Interviewer: How does a nanobody hold a mostly helical surface where greasy side chains sit among amides and charges? That is the problem posed by this site on cytokinin riboside 5'-monophosphate phosphoribohydrolase.

The target: MKSIAVYCGSSLGNDPKIVIDAQKLGTALAEQKITMIYGGSKIGIMGTVANAVLENGGKVIGVIPEFLKRKEIVHDSVDEMYTTKTMVERKMKMIDLSEGFIALPGGFGTLEELFEVITALQLAQIPHPVAILNSNGYYDELIAMMKKMIQKGLLKEKNFDMLIIETDISKLLERMRNFVPNAVPKWITAKE

The starting nanobody: EVQLVESGGGLVQPGGSLTLSCAASGFSISTVNFAWYRQAPGKKRELVAGISSRGRTGYMDSVKGRFTISRDNAKNSVYLQMNSLRAEDTAVYYCATATARYFRDWSNEDNVALWGQGTLVTVSS

Predicted starting complex, target first:
């Protein structure tokens, strides 16, 4: 696992524990020589993780669509910045560059990105671990909702169990490293 | 549950010295950048000195050569040694976290995630 996409908020928020965990994640990625792939902002949680990776000698790759470059205050010191024409291309490029995915606290854009890779993993379209860092309980209600999907018969428990959900960064990264993907369903591969 | 608590403030004569301490609780400081800020009466808060998680330091020109920032990860604390104190150093001193890449951007307080309560330093004859 040489690269991880990090999905997180574009603002700093008001919970210091979340920001401290973001700095801790960035430090851990650098120390384990894992390239960080992210949305390219120098501010907010996004900037916080990227700056922690860079401060500790790690590599950061940003991916940003052309129409957001001025609005998101583009990071000017990352190792590489890809510019895409659309949001779809940005999301696809981040997936193509990454061998794993971590969601930190964020808003709707973070959840959109998270559920896109969850679905891709469920359908065996990617073979890579998807993890949630549940910093300060931020994702407790989302996890409860996913468990309700199981309870109501709308989600199979084995598909939920593919997600790595942790509050400890070292354990999260260890579980991602040891992840074993499911086989591709035959009916999907036969549909060529 | 995470907090920063400053101590070591007090009254000192011009030319004197003080050591400020900042004790962190609820988290390890080993991955966190810190800065000292100060606010004189009737003025806005200003950056004084900073130290990265890796130990790189920065100082504003007004204190360079007189103040030294340090960290002790084993004691979970950050320090500001203040020497050759002047009347204009009178202020409430705050310990804070920093998230920006470069020291020159640490003056933007929008990038601070956690503030201490402050400790008063008075330099007066």
């Amino acid at each position: 696992m040489k690269s991880i996409a990090v999905y997180c908020g574009s603002s700093l928020g008001n919970d210091p524990k979340i920001v401290i965990d973001a700095q801790k994640l960035g430090t851990a990625l650098a120390e384990q020589k894992i390239t960080m792939i992210y949305g390219g902002s120098k501010i907010g949680i996004m900037g916080t993780v990227a700056n922690a990776v860079l401060e500790n000698g790690g590599k950061v790759i940003g991916v940003i669509p052309e129409f957001l470059k001025r609005k998101e205050i583009v990071h000017d010191s990352v190792d590489e910045m890809y510019t895409t024409k659309t949001m779809v291309e940005r999301k696809m490029k981040m997936i193509d560059l990454s061998e794993g995915f971590i969601a930190l606290p964020g808003g709707f854009g973070t959840l959109e990105e998270l559920f896109e890779v969850i679905t891709a993993l469920q359908l065996a379209q990617i073979p890579h671990p998807v993890a949630i860092l549940n910093s300060n309980g931020y994702y407790d209600e989302l996890i409860a909702m996913m468990k309700k999907m199981i309870q109501k018969g709308l989600l199979k428990e084995k598909n939920f169990d593919m997600l790595i959900i942790e509050t400890d960064i070292s354990k999260l990264l260890e579980r991602m490293r040891n992840f074993v993907p499911n086989a591709v369903p035959k009916w999907i591969t036969a549909k060529e | 549950e995470v907090q920063l608590v400053e101590s070591g403030g007090g009254l000192v004569q011009p030319g004197g010295s003080l050591t400020l301490s900042c004790a962190a609780s609820g988290f390890s400081i080993s991955t966190v950048n810190f800065a000292w800020y100060r606010q004189a009466p009737g003025k806005k808060r200003e950056l004084v000195a900073g130290i990265s998680s890796r130990g790189r330091t920065g100082y504003m020109d007004s204190v360079k050569g007189r103040f030294t920032i340090s960290r002790d990860n084993a004691k979970n604390s950050v320090y500001l040694q203040m020497n050759s104190l002047r009347a204009e150093d009178t202020a409430v001193y705050y310990c804070a976290t920093a998230t920006a890449r470069y020291f020159r951007d640490w003056s933007n307080e929008d990038n601070v995630a956690l503030w201490g309560q402050g400790t008063l330093v008075t330099v007066s004859s």

Designer: It needs both packing and polar partners. Every structure and outcome here is computed, not measured. Numbering runs sequentially along each chain, without an antibody scheme, and residues are the nanobody's unless I say otherwise or they are labelled as target.

Interviewer: In CDR3, Arg101 lies against target Asn51 and Leu54 and salt-bridges target Glu55, while Asp110 grazes target Leu12. Would Arg101 to Glu with Asp110 to Arg tighten or loosen the grip?

Designer: Loosen it greatly, the prediction says, leaving no reliable pose. Placing an acid beside target Glu55 probably causes repulsion, though neither swap is isolated.

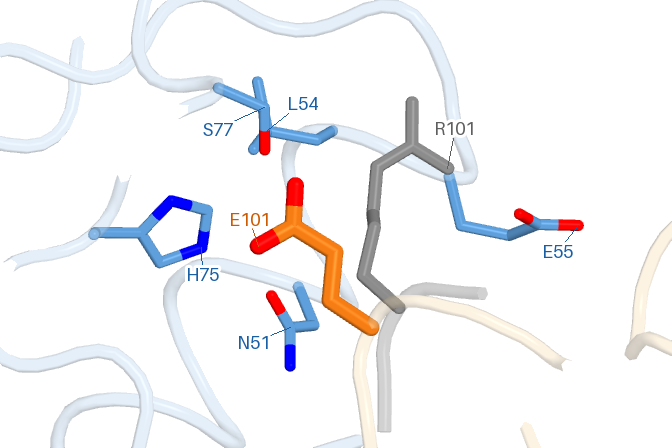
Arg101 to Glu, overlaid on the earlier pose, with the old side chain gray, the new orange, and target Asn51, Leu54 and Glu55 blue. Here and below, any dashes link polar atoms that lie close in one sampled model; a bond that most other predictions lack is treated as absent in the text.

Interviewer: In CDR2, Arg54 rests on target Glu55 and Asn56, and Arg56 salt-bridges that glutamate. CDR3's Tyr102 meets target Ser77. Can I order Arg54 to Gly, Arg56 to Leu and Tyr102 to Arg without losing binding?

Designer: No, predicted binding drops steeply, and the placement becomes uncertain. Removing two positive charges near target Glu55 is a plausible cause.

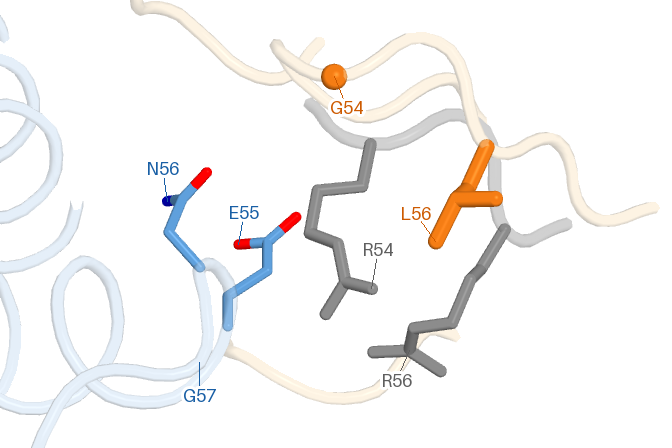
Arg54 to Gly and Arg56 to Leu beside target Glu55 and Asn56.

Interviewer: CDR2's Ser52 hydrogen-bonds to target Glu55, and the backbone of CDR3's Ala98 to target Gln23. Judge Ser52 to Thr with Ala98 to Val: does binding drop?

Designer: Yes, modelled binding falls sharply, with no dependable pose. Both swaps add branching near the backbone, and either might disturb the fit.

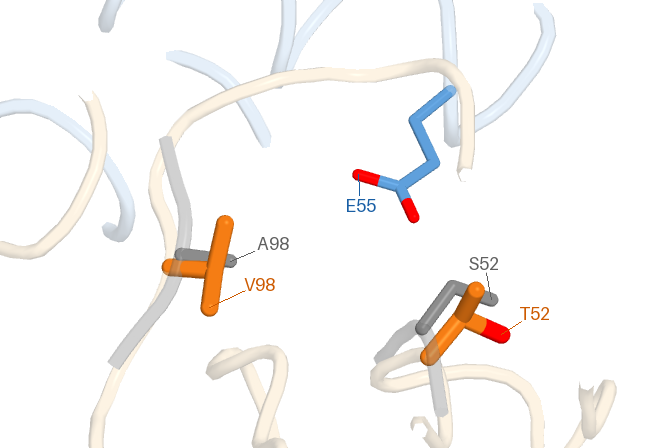
Ser52 to Thr and Ala98 to Val, with target Glu55.

Interviewer: So if I introduce Arg101 to Tyr, at the salt bridge to target Glu55, plus Asn108 to Asp, at a CDR3 position without steady contact, does binding go down?

Designer: No, it is predicted to go up, and this becomes the current lead. Tyr101 lies against target Asn51, Leu54 and Glu55. Framework Val2 gains target Lys17, and Tyr102 hydrogen-bonds to target Ser77. A broad ring may suit this patch better than a flexible cation, though Asp108 could contribute.

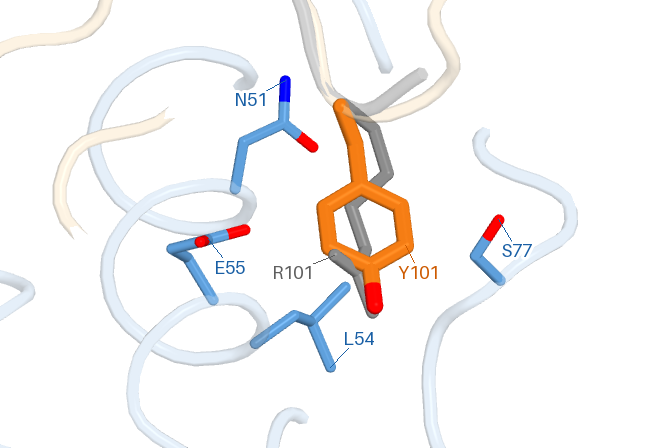
Arg101 to Tyr beside target Asn51, Leu54, Glu55 and Ser77.

Interviewer: Both CDR2 arginines contact target Glu55. Would Arg54 to His with Arg56 to His tighten or loosen the grip?

Designer: Loosen it severely in the model, and no clear pose emerges. Histidine is shorter and mostly neutral, so it probably cannot replace the salt bridge.

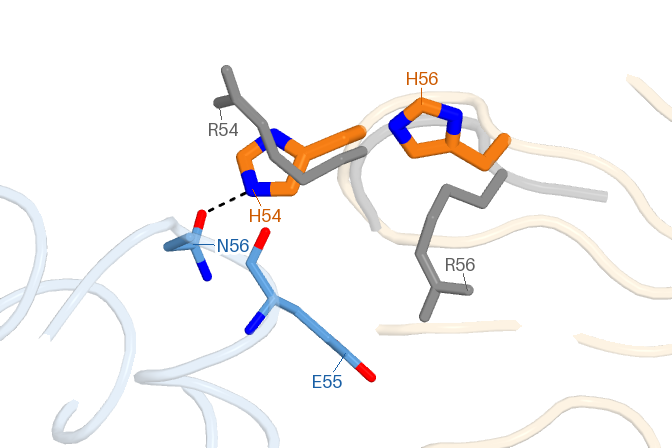
Arg54 to His and Arg56 to His beside target Glu55 and Asn56.

Interviewer: Can I safely order Ser52 to Asn and Ala98 to His, where the lead hydrogen-bonds to target Glu55 and Gln23?

Designer: No, expect much weaker binding, with no trustworthy placement. Both replacements are larger and may crowd those bonds.

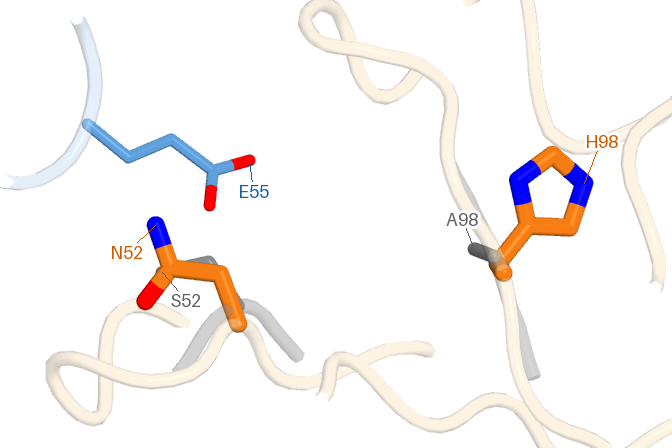
Ser52 to Asn and Ala98 to His, with target Glu55.

Interviewer: Ser52 bonds to target Glu55, while CDR3's Arg104 only brushes target Asp76. Judge Ser52 to Thr with Arg104 to Asn: does binding drop?

Designer: Yes, predicted binding plunges and the pose is unresolved. Threonine keeps a hydroxyl, but its methyl may misalign it. Losing the arginine's charge could also matter.

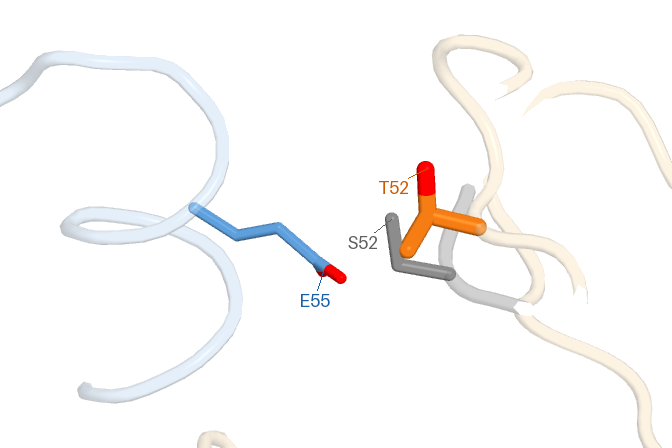
Ser52 to Thr beside target Glu55.

Interviewer: CDR1's Thr31 sits against target Lys24 and Thr27, Ala98 bonds to target Gln23, and Tyr101 covers target Asn51, Leu54 and Glu55. If I introduce Thr31 to Asn, Ala98 to Val and Tyr101 to Arg, does binding go down?

Designer: Yes, computed binding drops heavily, without a credible pose. Losing the ring may contribute, but three contact positions change together.

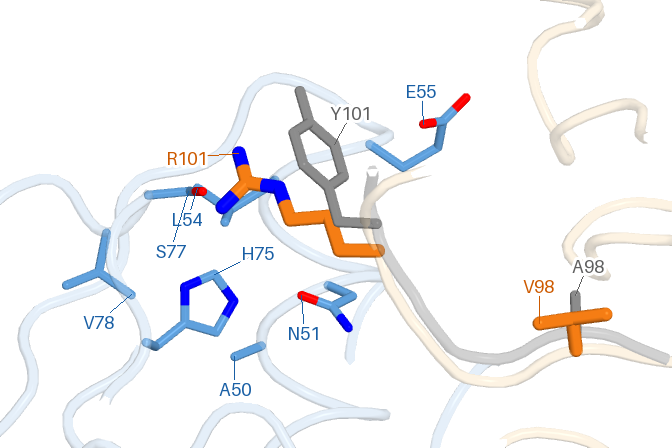
Tyr101 to Arg and Ala98 to Val, overlaid on the earlier pose, with target Asn51, Leu54 and Glu55.

Interviewer: Leaving Thr31 alone, would just Ala98 to Val and Tyr101 to Arg tighten or loosen the grip at those same contacts?

Designer: Loosen it greatly again, in the prediction, with no settled pose. The loss therefore doesn't require Asn31, though these two swaps remain entangled.

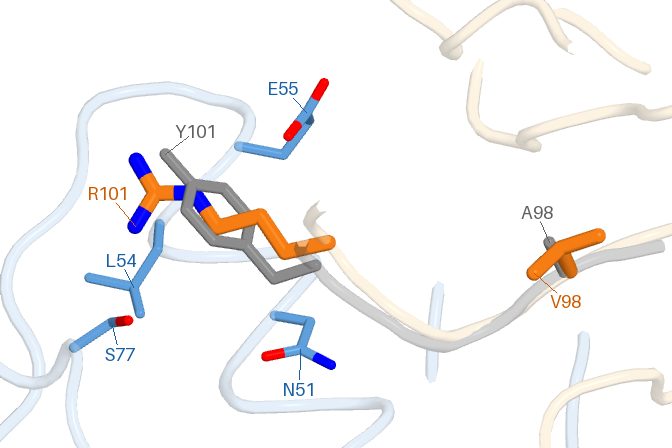
Tyr101 to Arg and Ala98 to Val, with target Asn51, Leu54, Glu55 and Ser77.

Interviewer: CDR1's Val32 skims target Gln23, and Arg56 pairs with target Glu55. Can I order Val32 to Gln and Arg56 to Gly without worry?

Designer: No, binding is expected to fall a long way, and the nanobody has no reliable position. Glycine cannot form the salt bridge and makes loops floppier, a likely cost, although Gln32 may share the blame.

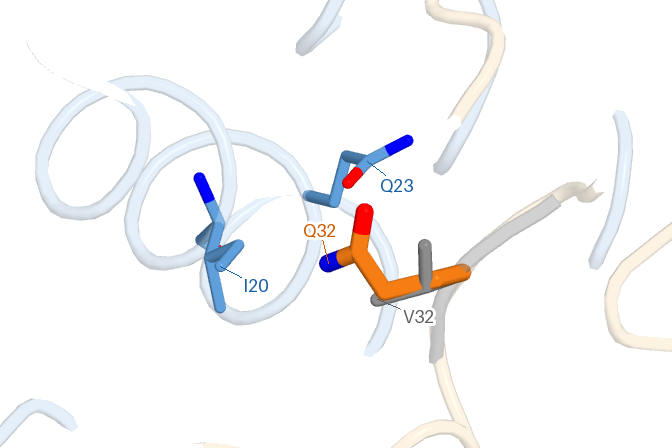
Val32 to Gln, overlaid on the earlier pose, near target Ile20 and Gln23.

Interviewer: CDR1's Asn33 lightly touches target Gln23, and Tyr102 hydrogen-bonds to target Ser77. Judge Asn33 to Thr with Tyr102 to Leu: does binding drop?

Designer: No, predicted binding climbs, and both swaps join the current lead. Thr33 keeps the light touch, while Leu102 merely grazes target Asp76 and Ser77. Elsewhere, Asp105 gains a salt bridge to target Lys42, so perhaps CDR3 settles differently, outweighing the lost hydrogen bond.

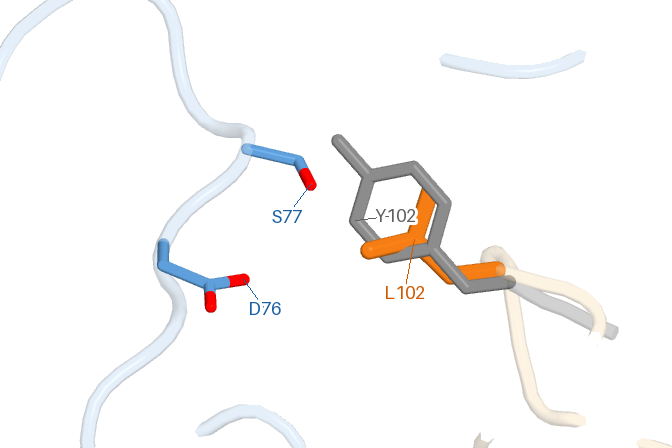
Tyr102 to Leu beside target Asp76 and Ser77.

Interviewer: Tyr101 now spans target Asn51, Leu54, Glu55 and Ser77. Further along CDR3, Asp110 brushes target Leu12 and Ala113 meets target Val19. If I introduce Tyr101 to Gln, Asp110 to Phe and Ala113 to Phe, does binding go down?

Designer: Yes, modelled binding drops sharply. Gln101 retains only target Asn51, Phe110 finds no steady partner, and Asp105 loses its salt bridge. Phe113 reaches target Pro16, Val19, Ile20 and Gln23, but that wider contact apparently cannot compensate, and might itself shift the loop.

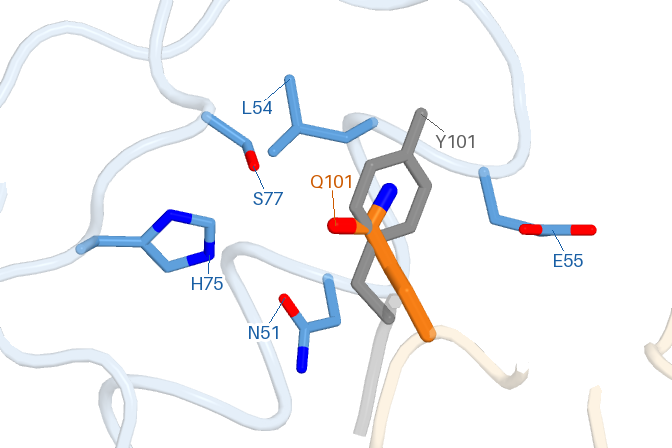
Tyr101 to Gln beside target Asn51, Leu54, Glu55 and Ser77.

Interviewer: Tyr101 covers that same patch, and CDR3's Leu114 leans on target Pro16. Would Tyr101 to Arg with Leu114 to Ile tighten or loosen the grip?

Designer: Loosen it drastically, by the prediction, leaving the pose uncertain. That fits a preference for the ring, but the starting design docks with Arg101, so isoleucine's branching or the lead's other swaps may matter too.

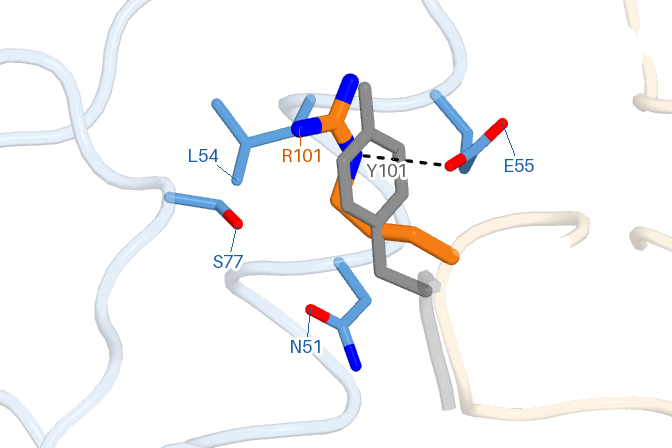
Tyr101 to Arg beside target Asn51, Leu54, Glu55 and Ser77.

Interviewer: CDR2's Ser53 just reaches target Glu55 and Asn56. Arg54 presses against both and makes a backbone hydrogen bond with that glutamate. Can I order Ser53 to Phe and Arg54 to Leu without losing binding?

Designer: No, expect a large loss, with no convincing pose. Two greasy side chains probably suit this polar helix end poorly.

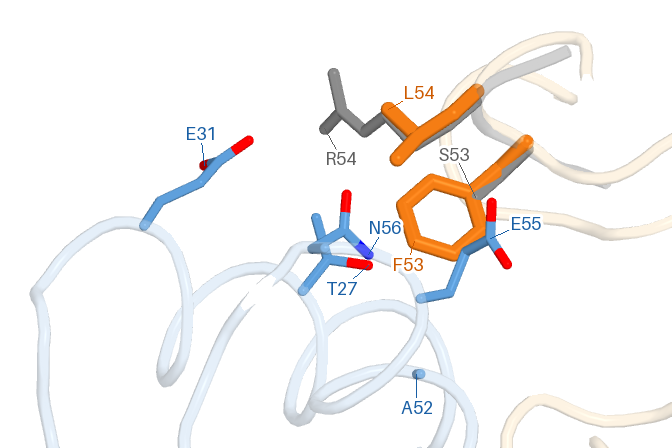
Ser53 to Phe and Arg54 to Leu, overlaid on the earlier pose, near target Glu31, Glu55 and Asn56.

Interviewer: Ala98's backbone bonds to target Gln23, CDR3's Trp106 has no steady contact, and Asp110 grazes target Leu12. Judge Ala98 to Val, Trp106 to Tyr and Asp110 to Ala: does binding drop?

Designer: No, computed binding climbs, making this variant the current lead. Val98 keeps the bond, Tyr106 has no steady partner, and Ala110 still grazes target Leu12, so the contacts don't explain the gain. Val98 is tolerated here, suggesting its earlier companions, Thr52 and Arg101, were the trouble.

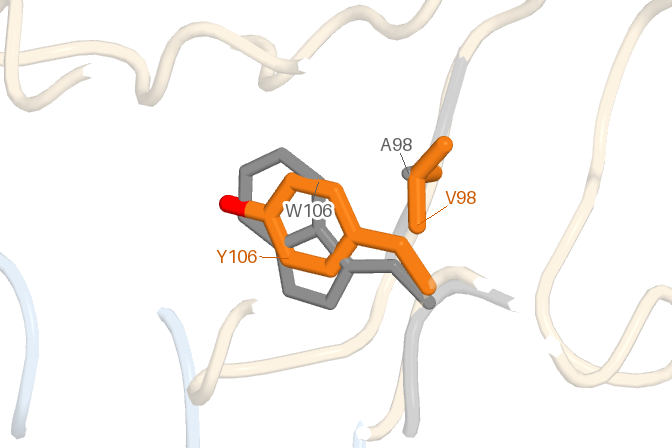
Ala98 to Val and Trp106 to Tyr, with no target residue close enough to draw.

Interviewer: Which design is best overall?

Designer: That one, predicted to bind far better than the start, with a confidently modelled interface. It carries Asn33 to Thr, Ala98 to Val, Arg101 to Tyr, Tyr102 to Leu, Trp106 to Tyr, Asn108 to Asp and Asp110 to Ala.

Its sequence: EVQLVESGGGLVQPGGSLTLSCAASGFSISTVTFAWYRQAPGKKRELVAGISSRGRTGYMDSVKGRFTISRDNAKNSVYLQMNSLRAEDTAVYYCATVTAYLFRDYSDEANVALWGQGTLVTVSS

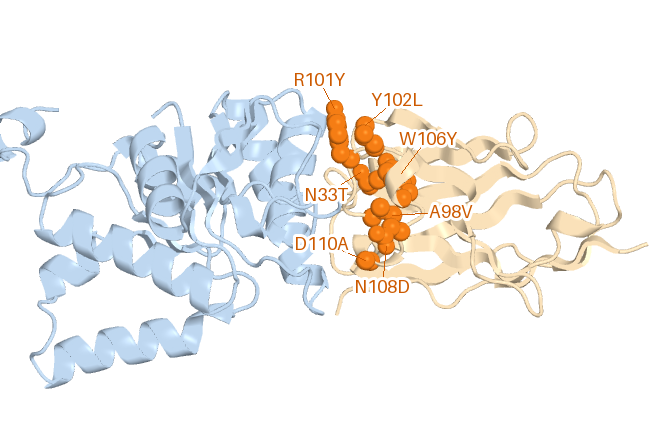
The final complex, with the target pale blue, the nanobody pale orange and the changed side chains as orange spheres.

Interviewer: So what does this target want from a binder?

Designer: The predictions favor surrounding target Glu55 with a small hydroxyl at Ser52 and long, positive side chains at Arg54 and Arg56. They favor tyrosine at 101, lying across target Asn51, Leu54, Glu55 and Ser77. Val98 and Thr99 supply backbone hydrogen bonds to target Gln23 and Asn51, and Thr31 meets target Lys24 and Thr27. Nonpolar Val2, Phe27, Ala113 and Leu114 cover target Pro16, Val19 and Ile20.

Because the swaps come in groups, each preference is an inference. Still, the predictions argue against enlarging Ser52, stripping CDR2 of its arginines, or putting Glu, Gln or Arg at 101.